User: What surface of the target does this minibinder cover? The target is a bacterial protein annotated as "Glycosaminoglycan attachment site", possibly a single domain of it.

Target sequence: MSLFVSRFDKEKLHKNYLEVLRVVQQVDRDEFENWFDGFPDRDGKLIDEFQTTFNSTFWEIYLYRLFKSQNAVFDWSQPAPDFAFSMNGKDIIVEATIASNTQGKTPEWEKNPATPLPDTFRSMNVESIIRLANAVTSKRAKYQKSYKHKPHVERKPFVLAIAPFEQPNFNLQYETPMMALLYDYYIDEDAYNRNPGAYPNGPPGVSLGAVEKDNGSKIELGIFEDAGFEEISAIIFSTTATWGKVEAMSKNPDVERYISTVWHDEKKALPDQISTPSMLYSERIQDGLMVFHNPYALEPLDPKVFEIPGVVQIFADKVSRKITRQRNGVVLMHRQVANLLNR

Starting binder, 92 residues: MKLYETDRNRGFEILVIVFAVAYRYGFDQDEVKEIYIKLLSSDGSDDEVKHKVKVELLNGQRMFARLKTKKDEVKVKVEFPGQKTKFEFLLR

A model of the two together, with the target as the first chain:
């Protein structure tokens, strides 16, 4: 029943799980238990996986709370895909996944915080693009092999919900790797940083065409620019749906906590940075969520499903390839939390 | 606000810590941003920031804030009468 009653010896528990067990964090754990409330453990492994692998189960619990907050009516009668529900009058299938870290490279939870960041945004973003591409390709194959003929899946939008939580520094990337992967539109923050005066409306977009893996093989970008991935109706993505969001929402009085955020207001060319003590800060479960639509989808996702305050929806026109962002109000791009610890 | 990528990434961590300490002394967000920009752009040659916040990046999750505007070093020291206070932060 309780997510935070340890079932394993310490060496088997995930570092991210261990980092949230402090006594003063009980109110934060209660907030996450509220997210979890009503989420069925259909295979009996959910709590064990939360404690030993953390990230994928955290992402599923977040998604559950998100859909529940929008009055989703779930169908739990089938074991897979992860979510089948009706929301805003539409039936939707959602498969959840984490973009796994490159084998042999240090994952986010094991990185040395003192290690210098990569020299450029591009080096971080290219690695993330590769991992996202692998996740999307893997889930497309699973849909073709295991899901496409199931009666509860047929003729419904098939949506991938992807979190990048294993990639070092994922919190610094926002939409950038996904825009490049899906639409071959690379947001060149390095060019902007070298000469911001040349770009009054923010970083320029460029076509990369492809990116190269360490082994020399190439991944072609723009996978939503033709029918090659037509089985996937949309991708749900977040770089902010982390434990930091639990802390941002909990109003924990036992921790002196401060929050710095970056928000984009559609009425402005550039984002705003705001800092506040946590007791004066408000964040909604959907803040920071991104939805990327596939214009070539066999079963298009109705944009009304995720027409939610704080959610940004991204569309690409089939003919012009023009990308539009529908920002329903002010959208969260980045959050940093500082917890003052007593000694 | 213009930061080199490496400095900007550290900048968000430094910013929230600077805000945390400065807030306790009654600074508003615009004042904090101004102090922050001066700290990240300053080489210590002409201007000295009068409010000192120490930021030491010793072990990513636990830092104490000490501001000191001197060359390539950013530290903030907060002093209390009769006591030596150390702040340690867990970042998320």
């Amino acid at each position: 029943m309780s997510l935070f009653v340890s079932r394993f010896d310490k060496e088997k528990l995930h570092k991210n799980y261990l980092e949230v067990l402090r006594v003063v964090q009980q109110v934060d754990r209660d907030e996450f238990e509220n997210w979890f409330d009503g989420f069925p453990d259909r295979d009996g492994k959910l709590i064990d996986e939360f404690q030993t692998t953390f990230n994928s189960t955290f992402w599923e619990i977040y998604l559950y709370r998100l859909f529940k907050s929008q009055n989703a009516v779930f169908d739990w009668s089938q074991p897979a895909p992860d979510f089948a529900f009706s929301m805003n009058g539409k039936d939707i299938i959602v498969e959840a996944t984490i973009a796994s870290n490159t084998q042999g490279k240090t994952p986010e939870w094991e990185k040395n915080p003192a290690t210098p960041l990569p020299d450029t945004f591009r080096s971080m973003n290219v690695e993330s693009i590769i991992r996202l591409a692998n996740a999307v390709t893997s889930k497309r194959a699973k849909y073709q092999k295991s899901y496409k003929h199931k009666p509860h899946v047929e003729r419904k939008p098939f949506v991938l919900a992807i979190a990048p939580f294993e990639q070092p520094n994922f919190n610094l990337q926002y939409e950038t790797p996904m825009m490049a992967l899906l639409y071959d539109y690379y947001i060149d923050e390095d060019a902007y940083n070298r000469n911001p005066g040349a770009y009054p409306n923010g970083p320029p977009g460029v076509s990369l065409g492809a990116v190269e893996k360490d082994n020399g093989s190439k991944i072609e970008l723009g996978i939503f620019e033709d029918a090659g991935f037509e089985e996937i109706s949309a991708i749900i993505f977040s770089t902010t749906a982390t434990w930091g969001k639990v802390e941002a929402m909990s109003k924990n009085p036992d921790v002196e906590r401060y929050i710095s955020t970056v928000w984009h207001d559609e009425k402005k060319a550039l984002p705003d940075q705001i800092s506040t003590p946590s007791m004066l800060y408000s964040e909604r479960i959907q803040d920071g969520l991104m939805v990327f639509h596939n214009p070539y989808a066999l079963e298009p996702l109705d944009p009304k499903v995720f027409e939610i305050p704080g959610v940004v929806q991204i569309f690409a026109d089939k003919v012009s390839r023009k990308i539009t962002r529908q920002r329903n109000g002010v959208v969260l791009m980045h959050r940093q939390v500082a917890n003052l610890l007593n000694r | 606000m213009k930061l080199y990528e490496t400095d900007r990434n550290r900048g968000f961590e430094i910013l929230v810590i600077v805000f945390a300490v400065a807030y306790r002394y009654g600074f508003d967000q615009d004042e904090v941003k101004e102090i922050y920009i001066k700290l990240l752009s300053s080489d210590g040659s002409d201007d000295e920031v009068k409010h000192k916040v120490k930021v030491e990046l010793l072990n990513g999750q636990r830092m104490f804030a000490r501001l000191k505007t001197k060359k390539d070093e950013v530290k903030v020291k907060v002093e209390f009468p009769g006591q030596k206070t150390k702040f340690e932060f867990l970042l998320r």

Expert: It mainly covers a patch of target strands that includes Tyr258 to Val262 and His334 to Leu340. The binder's first helix lies across this patch, its last strand pairs with the target backbone from Val337 to Leu341, and its loops reach toward the target loop around Pro113.

All structures and outcomes here are computed predictions, not laboratory measurements. Each step makes a substitution in the reference, the best design so far, beginning with the starting binder.

User: What does Ala20Lys do?

Expert: It scores far below the reference. Ala20, in the binder's first helix, rests against target Tyr258, whereas the lysine variant has no reliably predicted placement. A long, charged side chain probably cannot fit where a methyl group meets an aromatic ring.

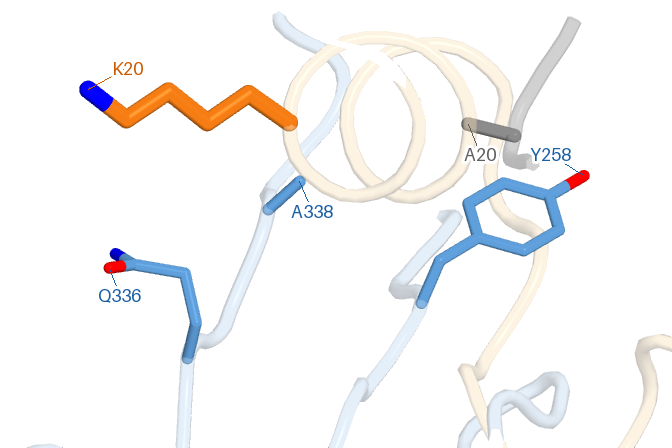
Ala20Lys, with the old side chain in gray, the new one in orange, and target Tyr258, Gln336 and Ala338 in blue. Each close-up shows one of several predicted models, with close polar atoms joined by dashes; a bond that most other predictions lack is treated as absent in the text.

User: How about Phe87Tyr?

Expert: This step scores far below the reference. Phe87, in the binder's last strand, makes a hydrophobic contact with target Leu340. With tyrosine, the arrangement of the complex becomes uncertain. The only addition is a hydroxyl, which may lack room or a hydrogen-bond partner.

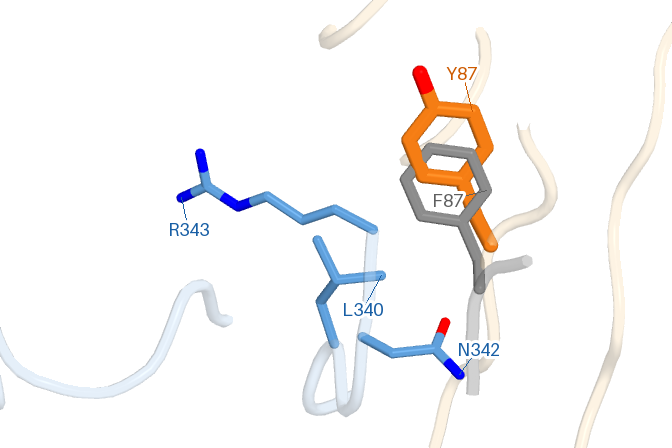
Phe87Tyr beside target Leu340, Asn342 and Arg343.

User: And Gly60Asn?

Expert: The variant scores far below the reference. Gly60 sits in the binder's fourth strand and has no consistent target contact, yet asparagine leaves the binder without a dependable position. The contacts do not explain this, though the fold may rely on glycine's small size or backbone freedom.

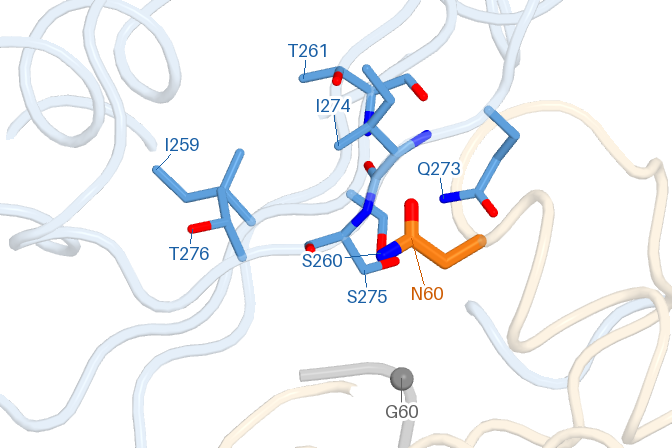
Gly60Asn, shown with target Ile259 to Thr261 and Gln273 to Thr276.

User: What happens with Asn59Met?

Expert: Methionine scores below the reference. Asn59, in a binder loop, only grazes target Pro113, and the variant cannot be placed with confidence. So faint a contact explains little. Asparagine often supports tight turns, so the cost could lie in the loop's shape.

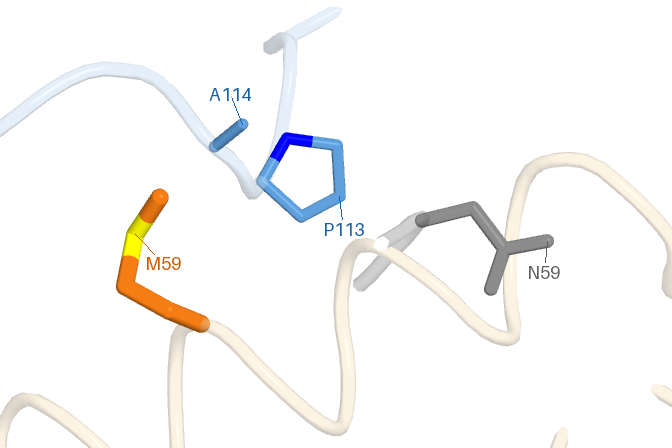
Asn59Met with target Pro113 and Ala114.

User: How does Phe12Leu fare?

Expert: It scores below the reference. From the binder's first helix, Phe12 presses against target Val262 and His334, while leucine yields no trustworthy model of the complex. Leucine is still hydrophobic, which suggests that the reach and flat face of the ring matter on this surface.

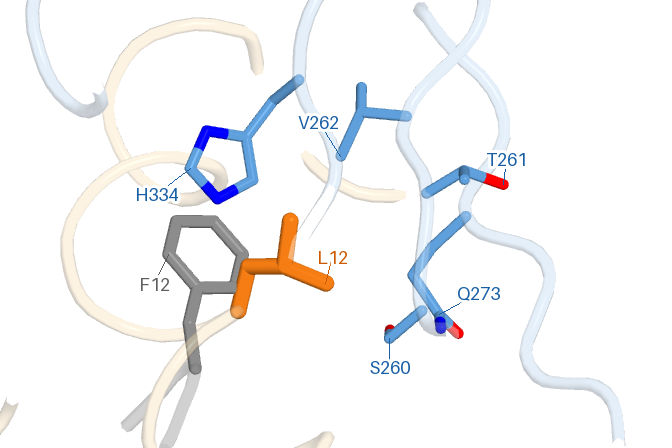
Phe12Leu among target Ser260, Val262, Gln273 and His334.

User: What about Val16Ala?

Expert: That substitution scores far below the reference. Binder Val16, a helical turn beyond Phe12, nestles among target Tyr258, Ile259, Ser260, Gln336 and Ala338. The alanine variant has no well-defined docking. Removing valine's two methyl groups probably leaves a gap in the middle of the interface.

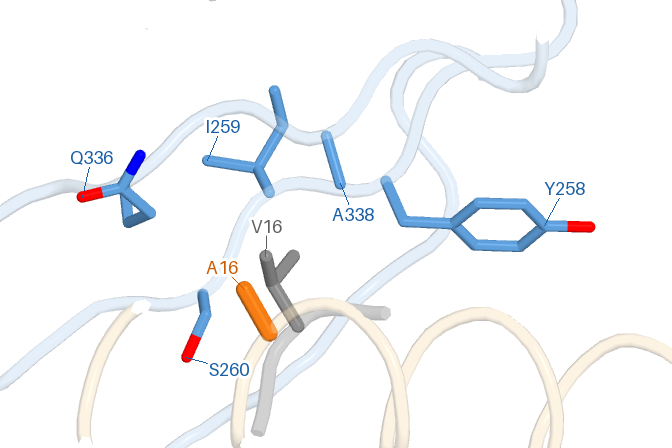
Val16Ala with target Tyr258, Ile259, Ser260, Gln336 and Ala338.

User: What is the effect of Leu90Pro?

Expert: Proline scores far below the reference. Leu90, in the binder's last strand, hydrogen-bonds through its backbone to target Asn339 and leans on target Leu341. After the substitution, the binder's position is unresolved. Proline lacks an amide hydrogen and restricts the backbone, so it likely disrupts the strand pairing.

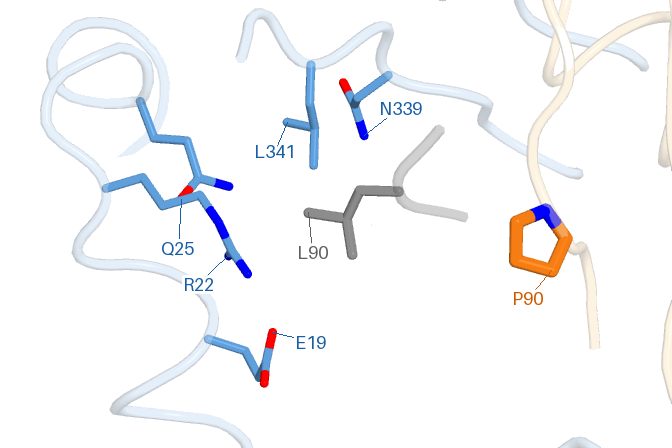
Leu90Pro with target Glu19, Arg22, Asn339 and Leu341.

User: And Tyr4Phe?

Expert: This one scores below the reference. Tyr4, in the binder's first strand, makes no lasting contact with the target, and the variant gives no reliable complex. The interface offers no explanation, but the lost hydroxyl might have a role within the binder.

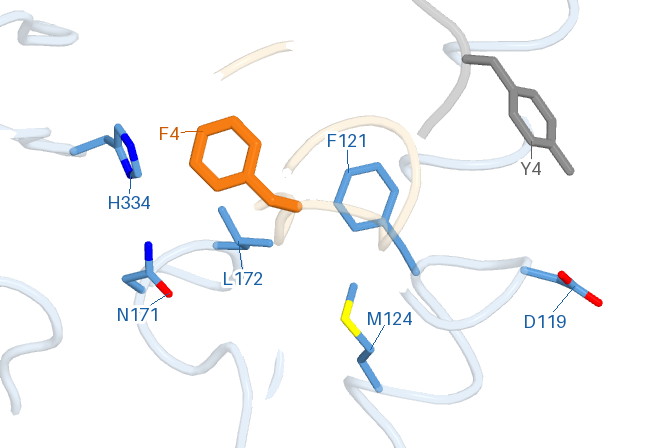
Tyr4Phe, shown with target Asp119, Phe121 and Leu172.

User: What does Gly60Val give?

Expert: It scores far below the reference. The binder's glycine has no regular target contact to lose, yet the placement becomes uncertain, as with asparagine. Valine normally suits strands, so the trouble may be local crowding or a backbone shape that favors glycine.

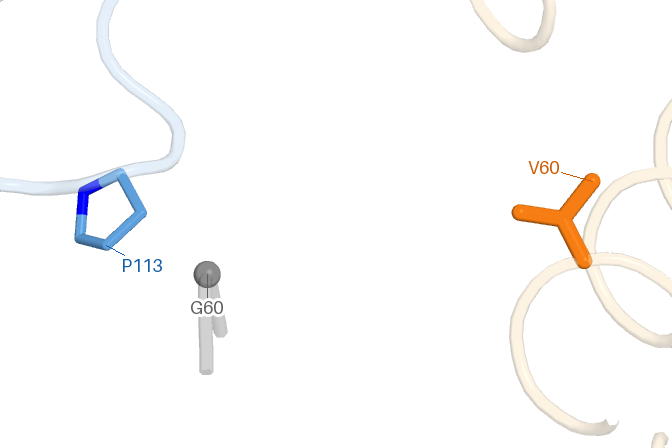
Gly60Val with target Pro113.

User: How about Gly60Leu?

Expert: Leucine also scores far below the reference, again with no dependable arrangement on the target. Polar, beta-branched and longer hydrophobic side chains all do poorly at this binder position, suggesting that having a side chain at all is the difficulty.

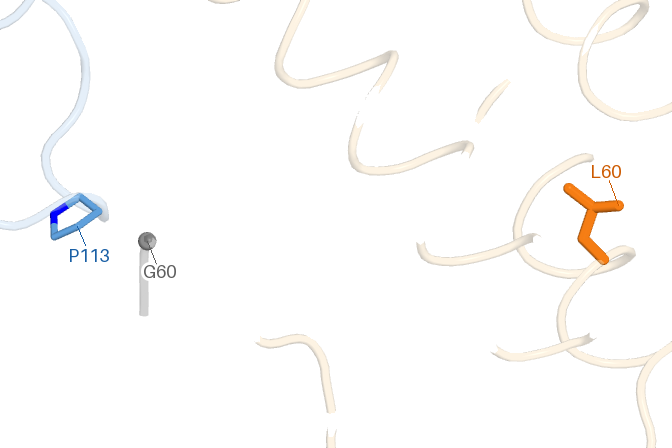
Gly60Leu with target Pro113.

User: What comes of Asn59Ile?

Expert: The design scores far below the reference. The binder loop's light touch on target Pro113 gives way to a complex too uncertain to interpret. Both methionine and isoleucine remove a small polar side chain that may shape the loop, and isoleucine's branching near the backbone could explain its larger cost.

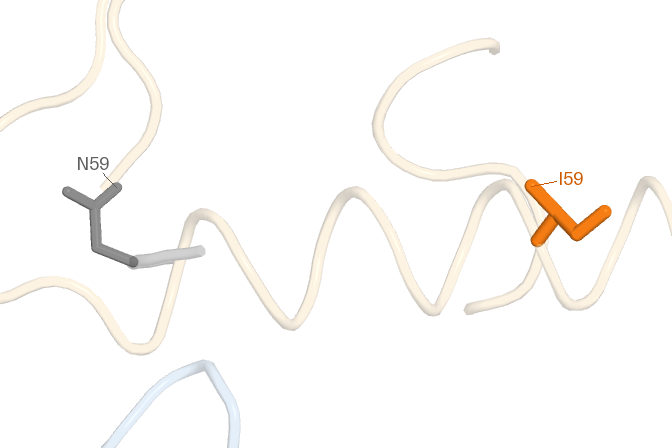
Asn59Ile, with no target residue near enough to be drawn.

User: How does Phe89Ile compare?

Expert: It scores below the reference. Phe89, in the binder's last strand, lies over target Ala338, Asn339 and Leu340, while the isoleucine variant cannot be positioned reliably. Isoleucine is hydrophobic and suits strands, so what is missing is probably the broad coverage of the ring.

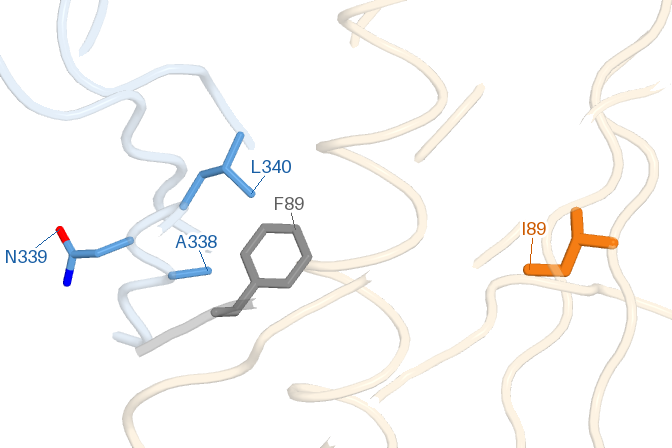
Phe89Ile beside target Ala338, Asn339 and Leu340.

User: What about Arg92Leu?

Expert: It scores far above the reference and takes its place. Arg92, ending the binder's last strand, touches target Trp243 and Val337, forms a salt bridge with Glu247, and hydrogen-bonds to Glu19, Gln336 and Val337. It also sits near the positive charge of target Arg22. Of these interactions, leucine retains just the backbone pairing with Val337, and the binder shifts.

Binder Arg10 now meets target Leu117, binder Gln29 bonds to the backbone of target Gln273, and binder Asp72 approaches the similarly charged target Glu19. Binder Arg8 leaves target Phe121, and binder Phe19 leaves target Tyr258 and Thr276. Shedding arginine's bulk or its repulsion with Arg22 may allow a fit that outweighs the lost salt bridge.

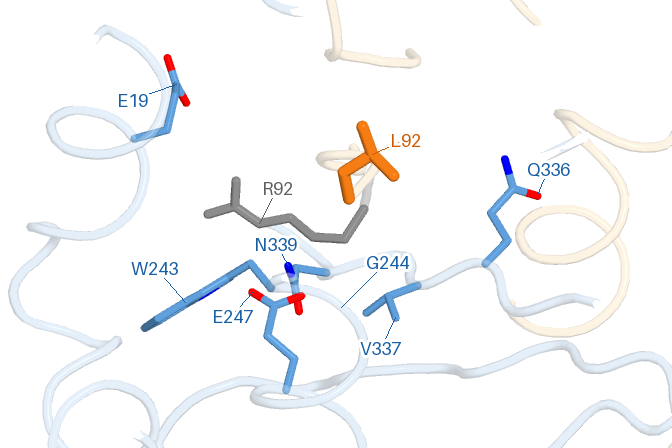
Arg92Leu with target Glu19, Trp243, Glu247 and Val337.

User: What does Arg8Lys do?

Expert: Lysine scores above the reference, so it is carried forward along with Leu92. In the shifted complex, binder loop residue Arg8 rests on target Asp119, whereas Lys8 has no persistent target contact. Elsewhere, binder Arg10 gains packing against target Pro113, and binder Phe89 against target Ala338. The benefit therefore seems indirect, perhaps from letting the loop settle differently.

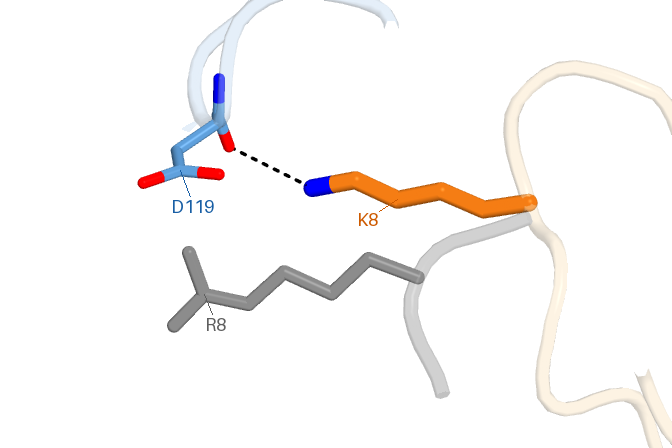
Arg8Lys with target Asp119.

User: And Leu92Glu?

Expert: It scores level with the reference, which keeps leucine. In the current reference, binder Leu92 lies against target Trp243, Glu247 and Val337, with its backbone bonded to Gln336 and Val337. Glutamate preserves those bonds but loses the Trp243 contact and brings a negative charge near Glu247.

Since such different side chains do about equally well, the earlier gain probably owes more to removing arginine than to adding a hydrophobic group.

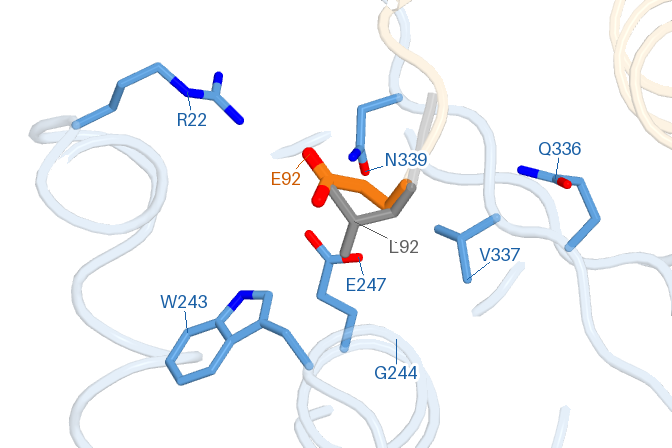
Leu92Glu with target Arg22, Trp243, Glu247 and Val337.

User: What happens with Gln29Asn?

Expert: Asparagine scores below the reference. From a binder loop, Gln29 hydrogen-bonds to the backbones of target Gln273 and Ser275 and to the Gln273 side chain, while touching Ile274. Asn29 keeps the Ser275 bond and rests on that residue, but loses the others. With one less methylene, the amide apparently cannot span this stretch of strand.

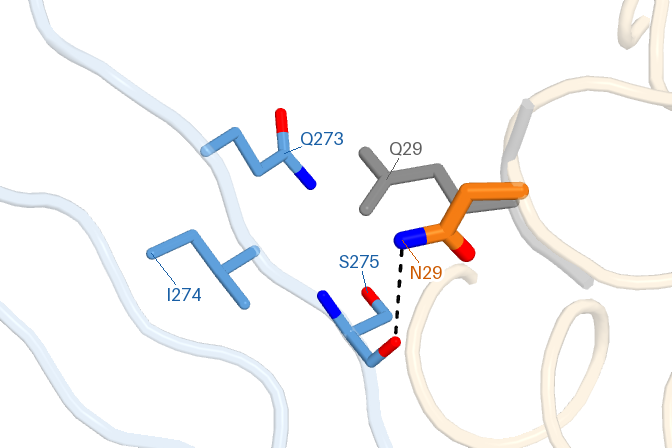
Gln29Asn beside target Gln273, Ile274 and Ser275.

User: How does Phe89Ser fare?

Expert: This step scores far below the reference. Binder Phe89 now covers target Tyr258, Ala338, Asn339 and Leu340, while serine instead touches target Leu341 and pairs with its backbone.

Other contacts rearrange. Binder Phe19, Ala20 and Arg24 pick up target Tyr258, Leu340 and Leu341, respectively, but binder Val16 loses target Tyr258 and Ile259, and binder Arg10 loses its packing against target Pro113. Together with the isoleucine result, this suggests that the ring fills space in a way that also helps seat the helix.

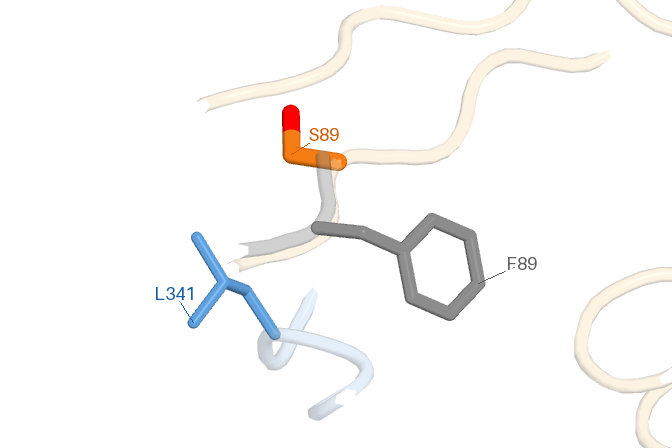
Phe89Ser with target Leu341.

User: Which design is best overall?

Expert: The one carrying Arg8Lys and Arg92Leu. It scores far above the starting binder, and its interface is predicted with confidence.

Final sequence: MKLYETDKNRGFEILVIVFAVAYRYGFDQDEVKEIYIKLLSSDGSDDEVKHKVKVELLNGQRMFARLKTKKDEVKVKVEFPGQKTKFEFLLL

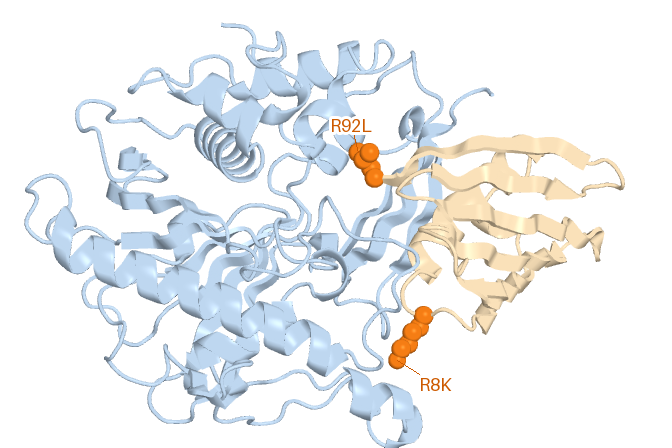
The whole final complex, with the target in pale blue, the binder in pale orange, and the Arg8Lys and Arg92Leu side chains as orange spheres.

User: What does this target want from a binder?

Expert: The predictions favor a closely fitted helix beside a paired strand. On the binder's helix, they prefer aromatic Phe12 against target Val262 and His334, branched Val16 at the center, and small Ala20 against target Tyr258. On the strand, they prefer Phe87 and Phe89 around target Leu340, with the backbones of binder residues 88, 90 and 92 free to pair with target Leu341, Asn339 and Val337.

At the edges, they favor glutamine's reach at binder position 29, lysine over arginine at 8, and leucine or glutamate over arginine at 92.

They disfavor smaller side chains at binder positions 12, 16 and 89, lysine at 20, an added hydroxyl at 87 and proline at 90. They also favor keeping binder Tyr4, Asn59 and Gly60, which have little or no contact with the target but may support the fold that presents the interface.